# Variants of a minibinder against archaeal translation initiation factor 5A

The starting design is a 93-residue helical minibinder that sits across several strands and neighbouring loops of archaeal translation initiation factor 5A. All structures and outcomes here are computed, and none has been checked by experiment.

Target sequence: MSVNYATLGDLKKGSYIVIDGEPCRIVEMSRAKTGKHGSAKAHVVAICVFSGQKKSLVAPVDTRVQIPVIEKRLGQVLADMGDMVQIMDLETYDTFEVEKPGGNEEEEQLAAKLQPGVTVEYWLIMGKPKIIRIRSSSS

Starting design: DLLKKFVETFAGILANATPEQQRKILKNQLLHLQSKAAKVAAEGKDEEAAKYYELARAIADQFLPPDQRDEIKFEIDNDLRDVKRRVARERRQ

The predicted pose of the binder on its target:
């Protein structure tokens, strides 16, 4: 399992956090005011990267939390296999199948453009690949 | 058409590689495709397995040196034939 640690209060909207063992992207974050009545608390709402599940967390801002290790890589689409695409990593030449992006309009538009010859940026998020964006449409 | 585009894309990758890298890329791709095909066949997904074996066969056919080609293609063709026979049986039943 590949995680780093961070202080909750140092995260912001768009940051990644591990909740219940799943990598999630923070979509909302707010804080309670600091003062003589108590310590600052953060309210985080996040969307899990692979499941799409919405999760929330309320904890003091100084809480130690896990963040996912993310490795950014380049790959080339070799084949459209239906619900999956085959990718070859351009540095290691490792080959694997990845689920097409989906679940929202942005990801569905990305999935429609994944054809053989396309170069993509993909991320290994806690070791699991996810296609992030197209880098080139030419082979 | 998909098979042809797959081969053309793969040829482009090989063209940018040294001969030593080409051998590694070919070996890795053939092993991956055959392993994936066997895995999905074991899951009962024979039509999907056939797709992976056909990709492997196309790579072997197009890019392997002649002295290696026949042996590796024989293995792939054996497995592909078995899978296609199962698909045909299921469609008639």
């Amino acid at each position: 399992m590949s995680v780093n640690y961070a202080t909750l209060g140092d995260l912001k909207k768009g940051s990644y956090i591990v909740i219940d063992g799943e990598p999630c992207r923070i979509v909302e974050m707010s804080r309670a005011k600091t003062g003589k009545h108590g310590s600052a608390k953060a309210h985080v709402v996040a969307i899990c990267v692979f499941s799409g599940q919405k999760k929330s967390l309320v904890a003091p801002v100084d809480t130690r939390v896990q963040i996912p290790v993310i490795e950014k890589r380049l790959g080339q689409v070799l084949a459209d296999m239906g619900d999956m695409v085959q990718i070859m990593d351009l540095e290691t030449y490792d080959t694997f199948e990845v689920e097409k992006p989906g679940g929202n309009e942005e990801e569905e538009q990305l999935a429609a453009k994944l054809q053989p010859g396309v170069t993509v940026e993909y991320w290994l998020i806690m070791g699991k690949p996810k296609i992030i964006r197209i880098r080139s449409s030419s082979s | 058409d998909l098979l042809k585009k797959f081969v053309e894309t793969f040829a482009g990758i090989l063209a940018n590689a040294t001969p030593e890298q080409q051998r590694k890329i070919l070996k890795n791709q053939l092993l991956h495709l055959q392993s994936k095909a066997a895995k999905v066949a074991a899951e009962g997904k024979d039509e999907e397995a056939a797709k992976y074996y056909e990709l492997a066969r196309a790579i072997a056919d197009q890019f392997l040196p002649p002295d290696q080609r026949d042996e590796i293609k024989f293995e792939i063709d054996n497995d592909l034939r078995d899978v296609k026979r199962r698909v045909a049986r299921e469609r008639r039943q």

On binder helix 1, Lys5 rests against target Pro116, Phe6 against Leu78, Phe10 against Met88, and Ile13 against Gln76 and Met88. On helix 2, Ile25 meets target Tyr93, and Gln29 hydrogen-bonds to target Gln86 and Thr95. Binder His32 hydrogen-bonds to the target's Thr95 backbone and to Glu97, which also forms a salt bridge with binder Lys36. On helix 3, Lys51, Tyr52 and Leu55 gather around the target's loop residue Met81, with Tyr52 also reaching Glu97.

1. K5L+T9M+Q21L lowers predicted affinity relative to the start, which remains the incumbent. The edits replace the lysine lying against target Pro116, a threonine skimming the Leu78 strand and a glutamine at the edge of target Tyr93. All three new side chains are hydrophobic, but the variant cannot be placed reliably, and no single edit can be blamed.

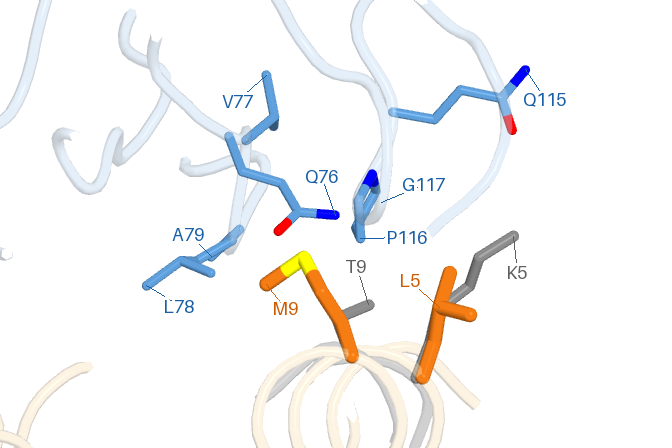
T9M and K5L laid onto the earlier pose near target Leu78 and Pro116, with old side chains gray, new ones orange and target residues blue. Throughout, dashed lines are the polar contacts of just the one model drawn; the text counts only contacts that most of the models share.

2. F6E+T9Q+F10K is predicted to bind more weakly than the incumbent. Binder Phe6 and Phe10 cover target Leu78 and Met88, and both become charged while the lightly engaged Thr9 grows longer. The resulting pose is uncertain. Burying charges against nonpolar side chains is costly, which plausibly contributes to the loss.

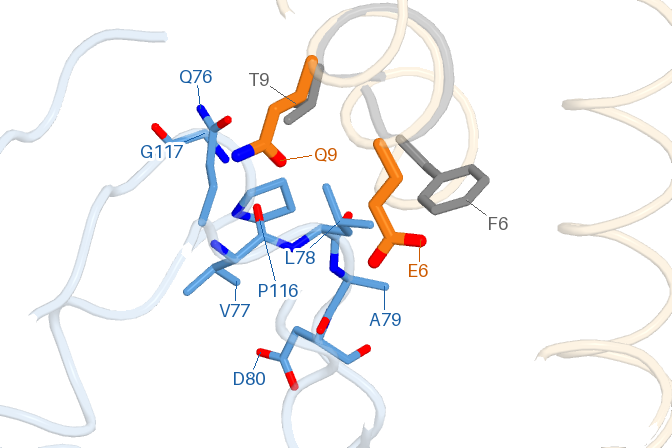
T9Q and F6E laid onto the earlier pose beside target Gln76, Leu78 and Pro116.

3. With F10H+K24M+N28Q, predicted affinity decreases. In the incumbent, Phe10 lies against target Met88, whereas Lys24 and Asn28 only graze the target's Thr92 loop. A more polar histidine may suit the methionine less well, though the edits are not separated and the variant has no dependable pose.

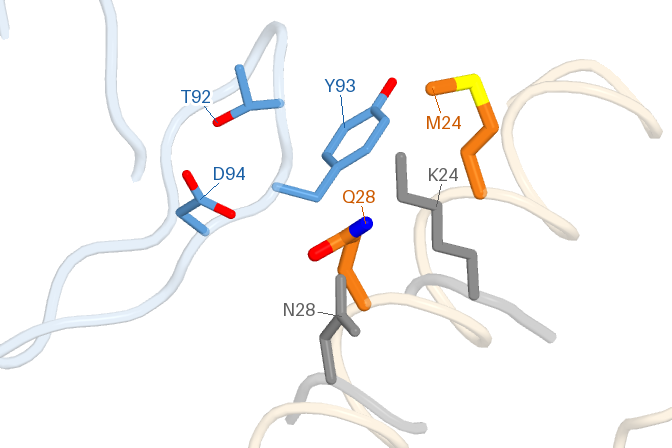
N28Q and K24M beside target Thr92, Tyr93 and Asp94.

4. F6I alone gives lower predicted affinity. The ring that lies against target Leu78 becomes a smaller, branched side chain, and the binder's placement turns uncertain. Since isoleucine is also nonpolar, the size or flat shape of phenylalanine seems to matter beyond its hydrophobicity.

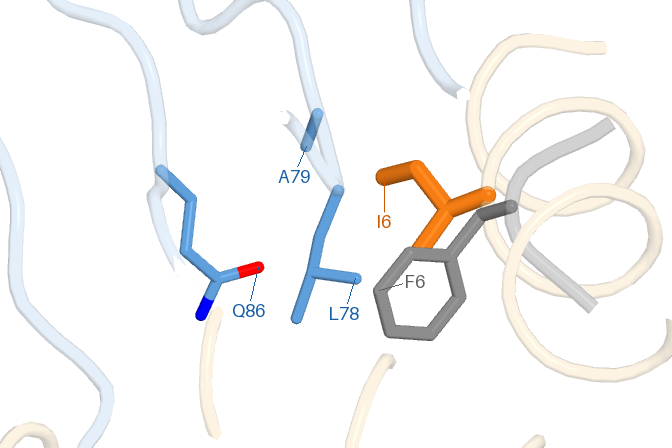
F6I with target Leu78, Ala79 and Gln86.

5. H32T+K36H increases predicted affinity and becomes the incumbent. The old pair engages target Thr95 and Glu97. In their place, Thr32 hydrogen-bonds to target Gln86, and His36 leans on target Met81 and bonds to its backbone. The binder shifts: Thr9 meets target Pro116, Ile13 meets Leu78, and Lys24 forms a salt bridge with Asp94. Binder Lys5 and Phe6 lose their contacts, and Gln29 its bond to target Thr95. The gain may come from this whole rearrangement, and neither edit can be credited alone.

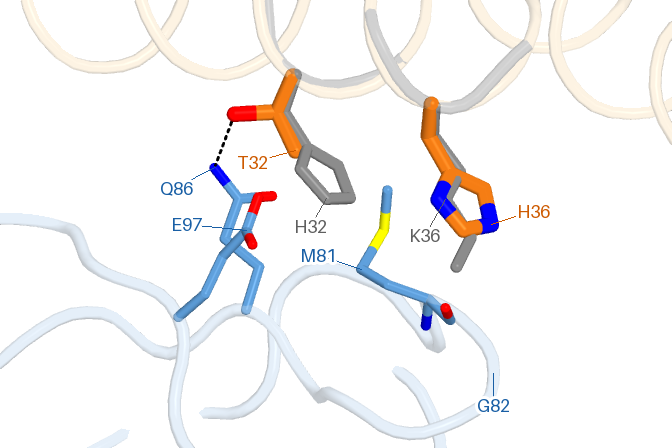
H32T and K36H near target Met81, Gln86 and Glu97, with the old binder laid onto the new pose.

6. For N16F+H36M+Y52H, predicted affinity is far lower. Each replaced residue makes a hydrogen bond involving backbone: Asn16 with target Tyr93, His36 with Met81 and Tyr52 with Asp80. Methionine cannot reproduce the histidine's side-chain bond, and histidine has less reach than tyrosine. Lost polar anchors are a reasonable explanation, but there is no trustworthy pose to confirm it.

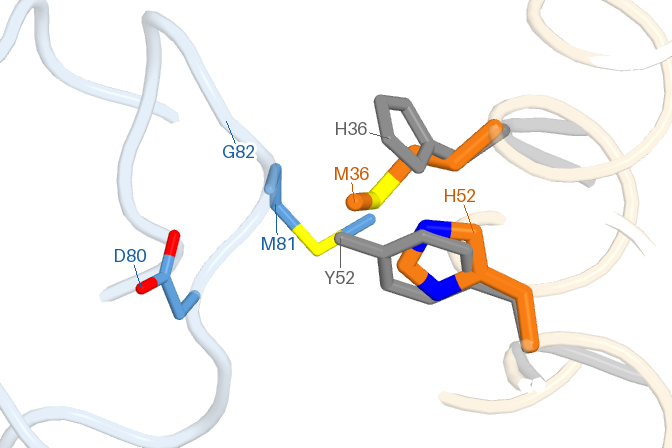
H36M and Y52H laid onto the earlier pose by target Asp80, Met81 and Gly82.

7. T32F leaves predicted affinity about the same, so the incumbent keeps Thr32. The threonine's hydrogen bond to target Gln86 gives way to ring contacts with Met81, Gln86 and Glu97. Binder Asn28 gains a bond to the target's Tyr93 backbone, while His36 loses its bond to Met81. Broader contact and lost polar interactions appear to cancel.

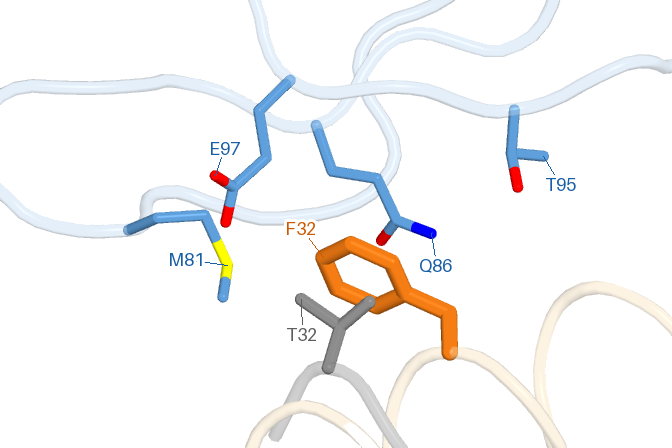
T32F among target Met81, Gln86, Thr95 and Glu97.

8. L33N makes little difference to predicted affinity and is not carried forward. Leu33 has no persistent target contact, whereas Asn33 hydrogen-bonds to target Gln86. The binder moves, bringing Leu2 onto target Met81, and Phe6 and Thr9 onto Leu78. In exchange, binder Ile13 leaves Leu78, Lys24 loses its salt bridge, and Gln29 loses its own bond to Gln86, so that glutamine effectively swaps partners.

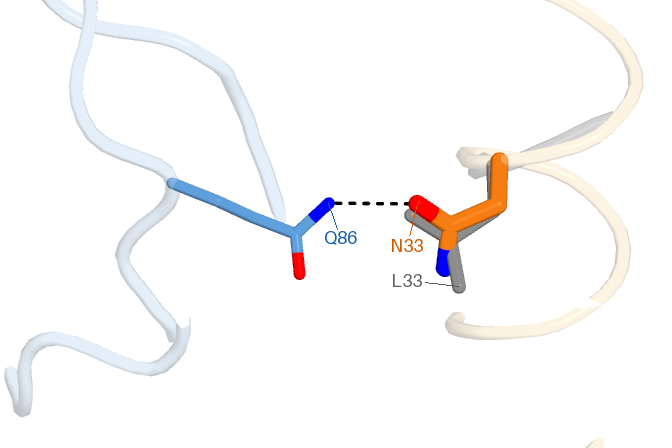
L33N beside target Gln86, with the old binder laid onto the new pose.

9. Q29N is predicted to bind more weakly. The edit keeps the amide that hydrogen-bonds to target Gln86 but shortens its tether by one carbon. Asparagine may fall short in this incumbent's arrangement, although the variant's pose is too uncertain to show it.

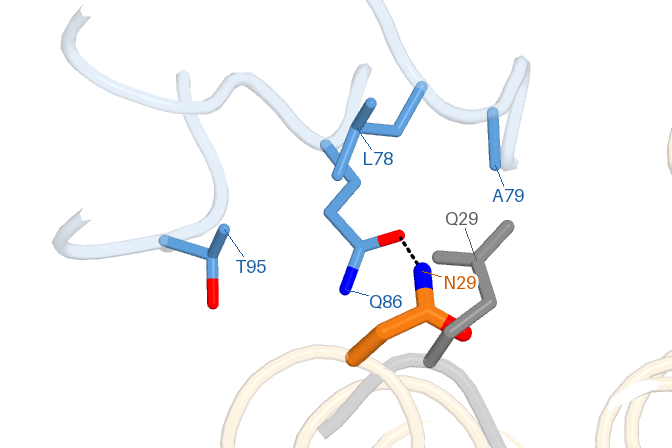
Q29N with target Leu78, Gln86 and Thr95.

10. After T9I, predicted affinity is essentially unchanged, and Thr9 stays. Both side chains rest on target Pro116. They share a branch at the beta carbon, which suggests that this contact depends more on shape than on the hydroxyl.

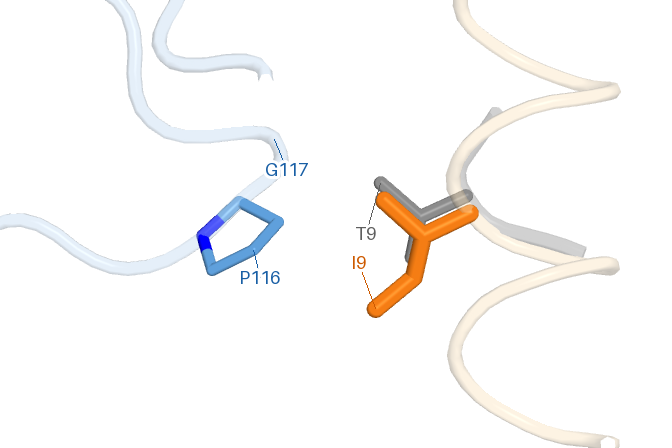
T9I next to target Pro116 and Gly117.

11. Q29N+T32F+H36K is predicted to bind far more tightly and takes over as the incumbent. Position 29 trades its bond to target Gln86 for one to Thr95. Where Thr32 engages Gln86, Phe32 spreads across target Gln86, Thr95, Phe96 and Glu97. Position 36, a lysine again, leaves target Met81 and restores the salt bridge to Glu97. As the binder resettles, Leu2, Lys5 and Phe6 meet target Met81, Pro116 and Leu78 respectively, while Ile13 leaves Leu78 and Lys24 parts from Asp94. Q29N alone is unfavorable and T32F alone is neutral, so the edits may depend on one another. H36K is not tested alone, leaving its share unknown.

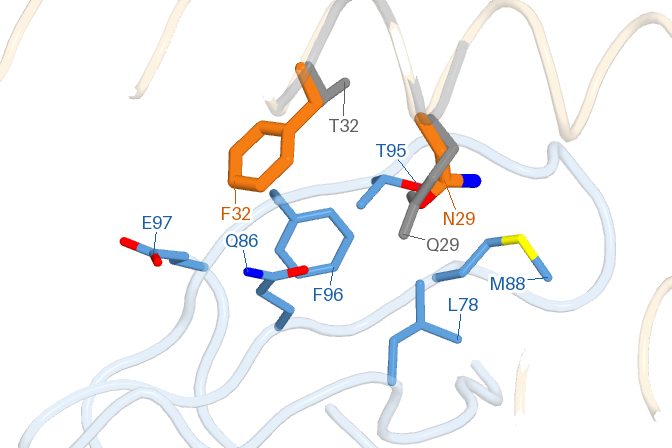
T32F and Q29N near target Gln86, Thr95, Phe96 and Glu97, with the old binder laid onto the new pose.

12. L33A sharply decreases predicted affinity. Leu33 only brushes target Gln86, yet the alanine variant cannot be positioned with confidence. That slight contact does not explain so large a loss. The larger side chain may fill space that supports the binder's helices or its neighbours at the interface.

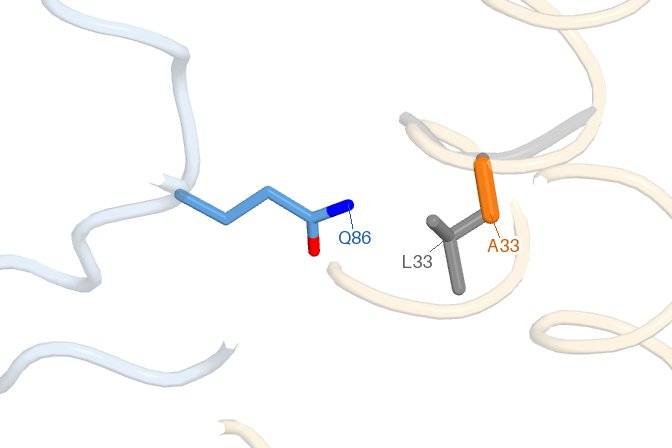
L33A laid onto the earlier pose beside target Gln86.

13. With I13V, predicted affinity holds roughly steady, and the incumbent stands. Ile13 sits against target Gln76 and Met88, which the shorter valine scarcely reaches. Binder Lys5 also loses its contact with target Pro116. Some loosening along helix 1 appears to be tolerated.

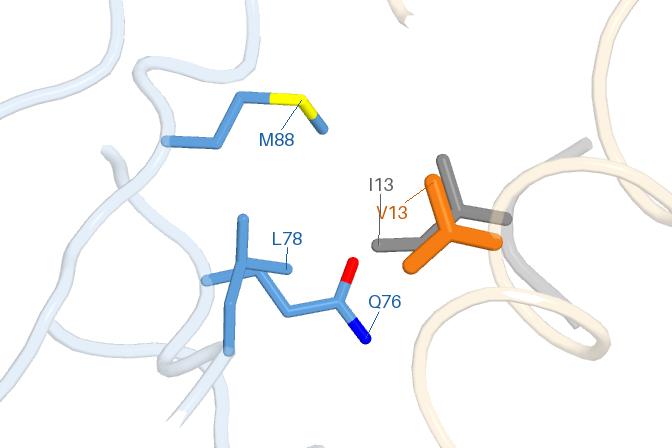
I13V facing target Gln76, Leu78 and Met88.

14. K24L+L33T has much lower predicted affinity. Position 24 moves from the fringe of target Thr92 and Tyr93 to that of Gln76, Gly117 and Ser138, and position 33 from Gln86 to Tyr93, suggesting a displaced binder. Binder Leu2 and Lys5 lose their contacts, and Asn29 its bond to target Thr95. The L33A result makes position 33 a suspect, but K24L may contribute too.

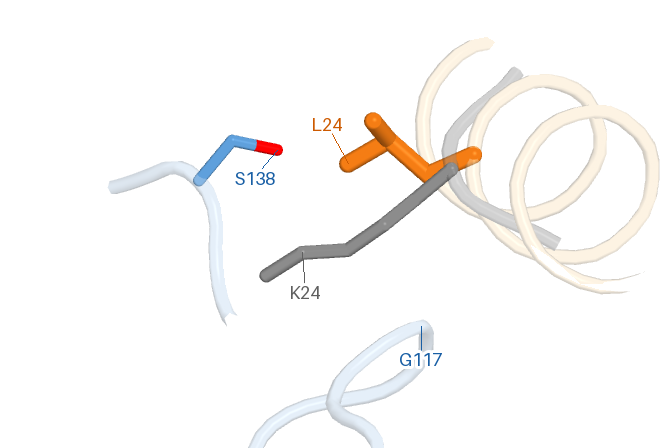
K24L near target Gly117 and Ser138, with the old binder laid onto the new pose.

15. L33N, made on the current incumbent, raises predicted affinity and is carried forward. The leucine's glancing contact with target Gln86 becomes a hydrogen bond. Binder Asn28 settles against target Tyr93 and Asp94, while Asn29 lets go of Thr95. Asparagine branches at the same carbon as leucine, unlike alanine or threonine, so it may preserve the shape while adding a polar partner. The same edit is neutral in variant 8, so its value apparently depends on the residues at 29, 32 and 36.

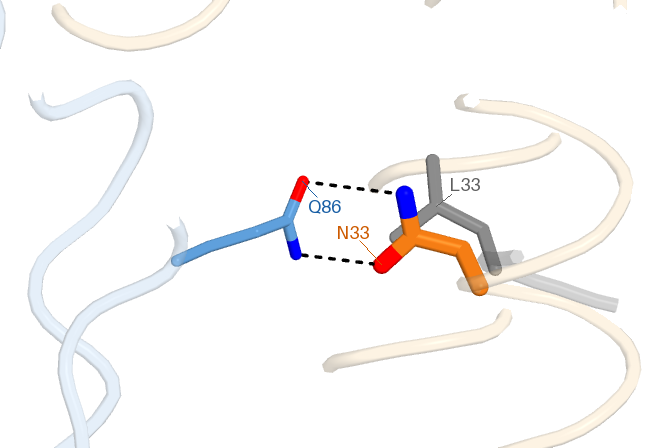
L33N with target Gln86.

16. I13F+Y52L+A56I is predicted to bind far more weakly. Phe13 keeps the contacts with target Gln76 and Met88 and adds Leu78. Leu52 still meets target Met81 but lacks the tyrosine's contact and hydrogen bond with Glu97. Position 56 has no lasting target contact as either residue. Losing Glu97 is the most visible cost, though crowding from the two enlarged side chains could also matter.

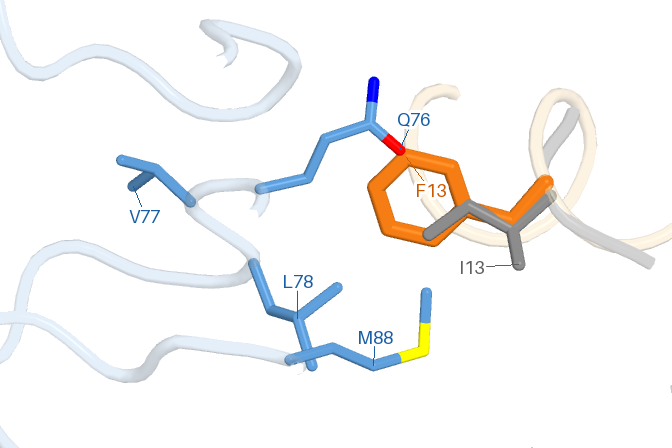
I13F among target Gln76, Val77, Leu78 and Met88.

17. K5R has no appreciable effect on predicted affinity, and Lys5 is retained. Both residues lie against target Pro116. Proline offers no charged partner, so either long side chain probably supplies a similar surface.

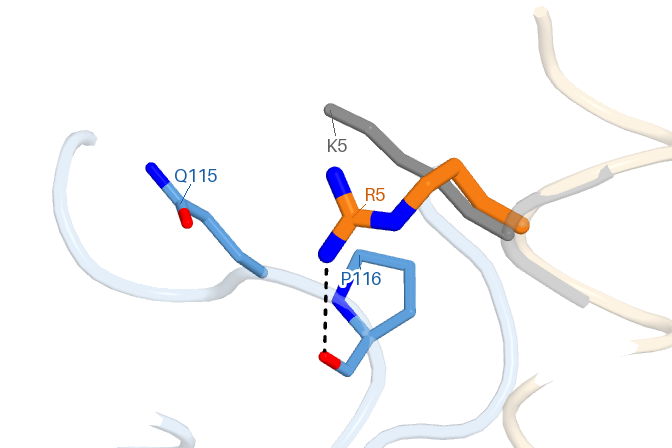
K5R beside target Gln115 and Pro116.

18. For K24R, predicted affinity is about level with the incumbent's, and the edit is not kept. Arginine maintains the lysine's contact with target Tyr93 and adds a hydrogen bond to the Thr92 backbone. Such a bond on a loop may gain little over the bonds to water that it replaces.

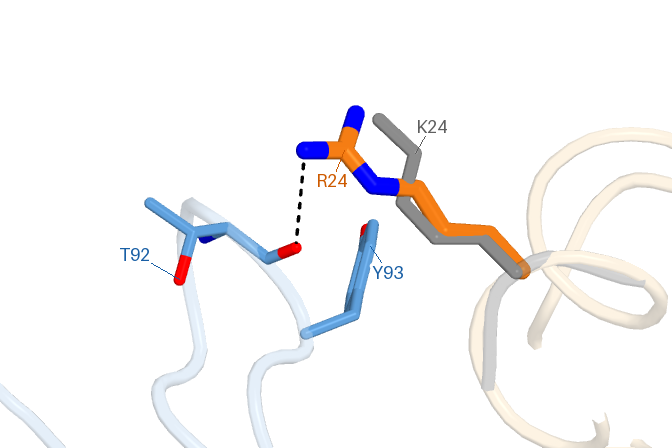
K24R beside target Thr92 and Tyr93.

The best design overall is variant 15, which has a confidently modelled interface and far higher predicted affinity than the start. Its net edits are Q29N+H32F+L33N, all on helix 2, with position 36 back at its original lysine.

Final design: DLLKKFVETFAGILANATPEQQRKILKNNLLFNQSKAAKVAAEGKDEEAAKYYELARAIADQFLPPDQRDEIKFEIDNDLRDVKRRVARERRQ

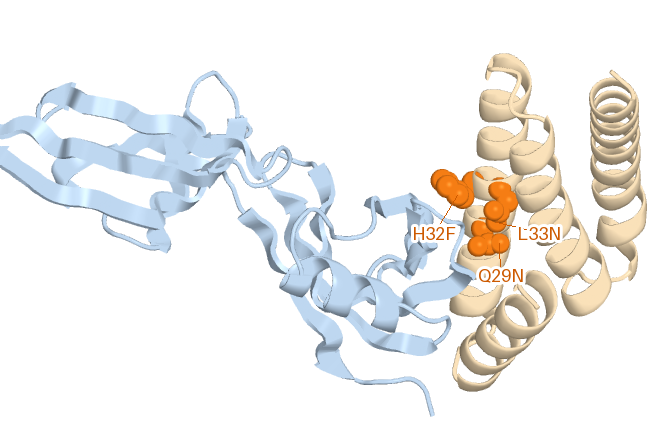
The final complex, with the target pale blue, the binder pale orange and side chains that differ from the start shown as orange spheres.

Against this target, the predictions favor a nonpolar face over Leu78 and Met88, supplied by binder Phe6, Phe10, Ile13 and Ile25. Phenylalanine is preferred to isoleucine at 6, while conservative edits at 5, 9, 13 and 24 make little difference. Binder Leu2, Tyr52 and Leu55 cover target Met81, and binder Gln21, Lys24, Ile25 and Asn28 surround target Tyr93.

Around target Gln86 and Glu97, the predictions favor a matched set of binder residues: short amides at 29 and 33 bonding to Gln86, an aromatic ring at 32 lying across the strands, and Lys36 and Tyr52 pairing with Glu97. The residues at 29, 32 and 33 bring no predicted gain when introduced singly into the Thr32 and His36 design. The predictions argue against shrinking position 33 to alanine and, less directly because the evidence comes from combined edits, against threonine at 33, charged or polar residues at 6 and 10, and loss of the tyrosine at 52.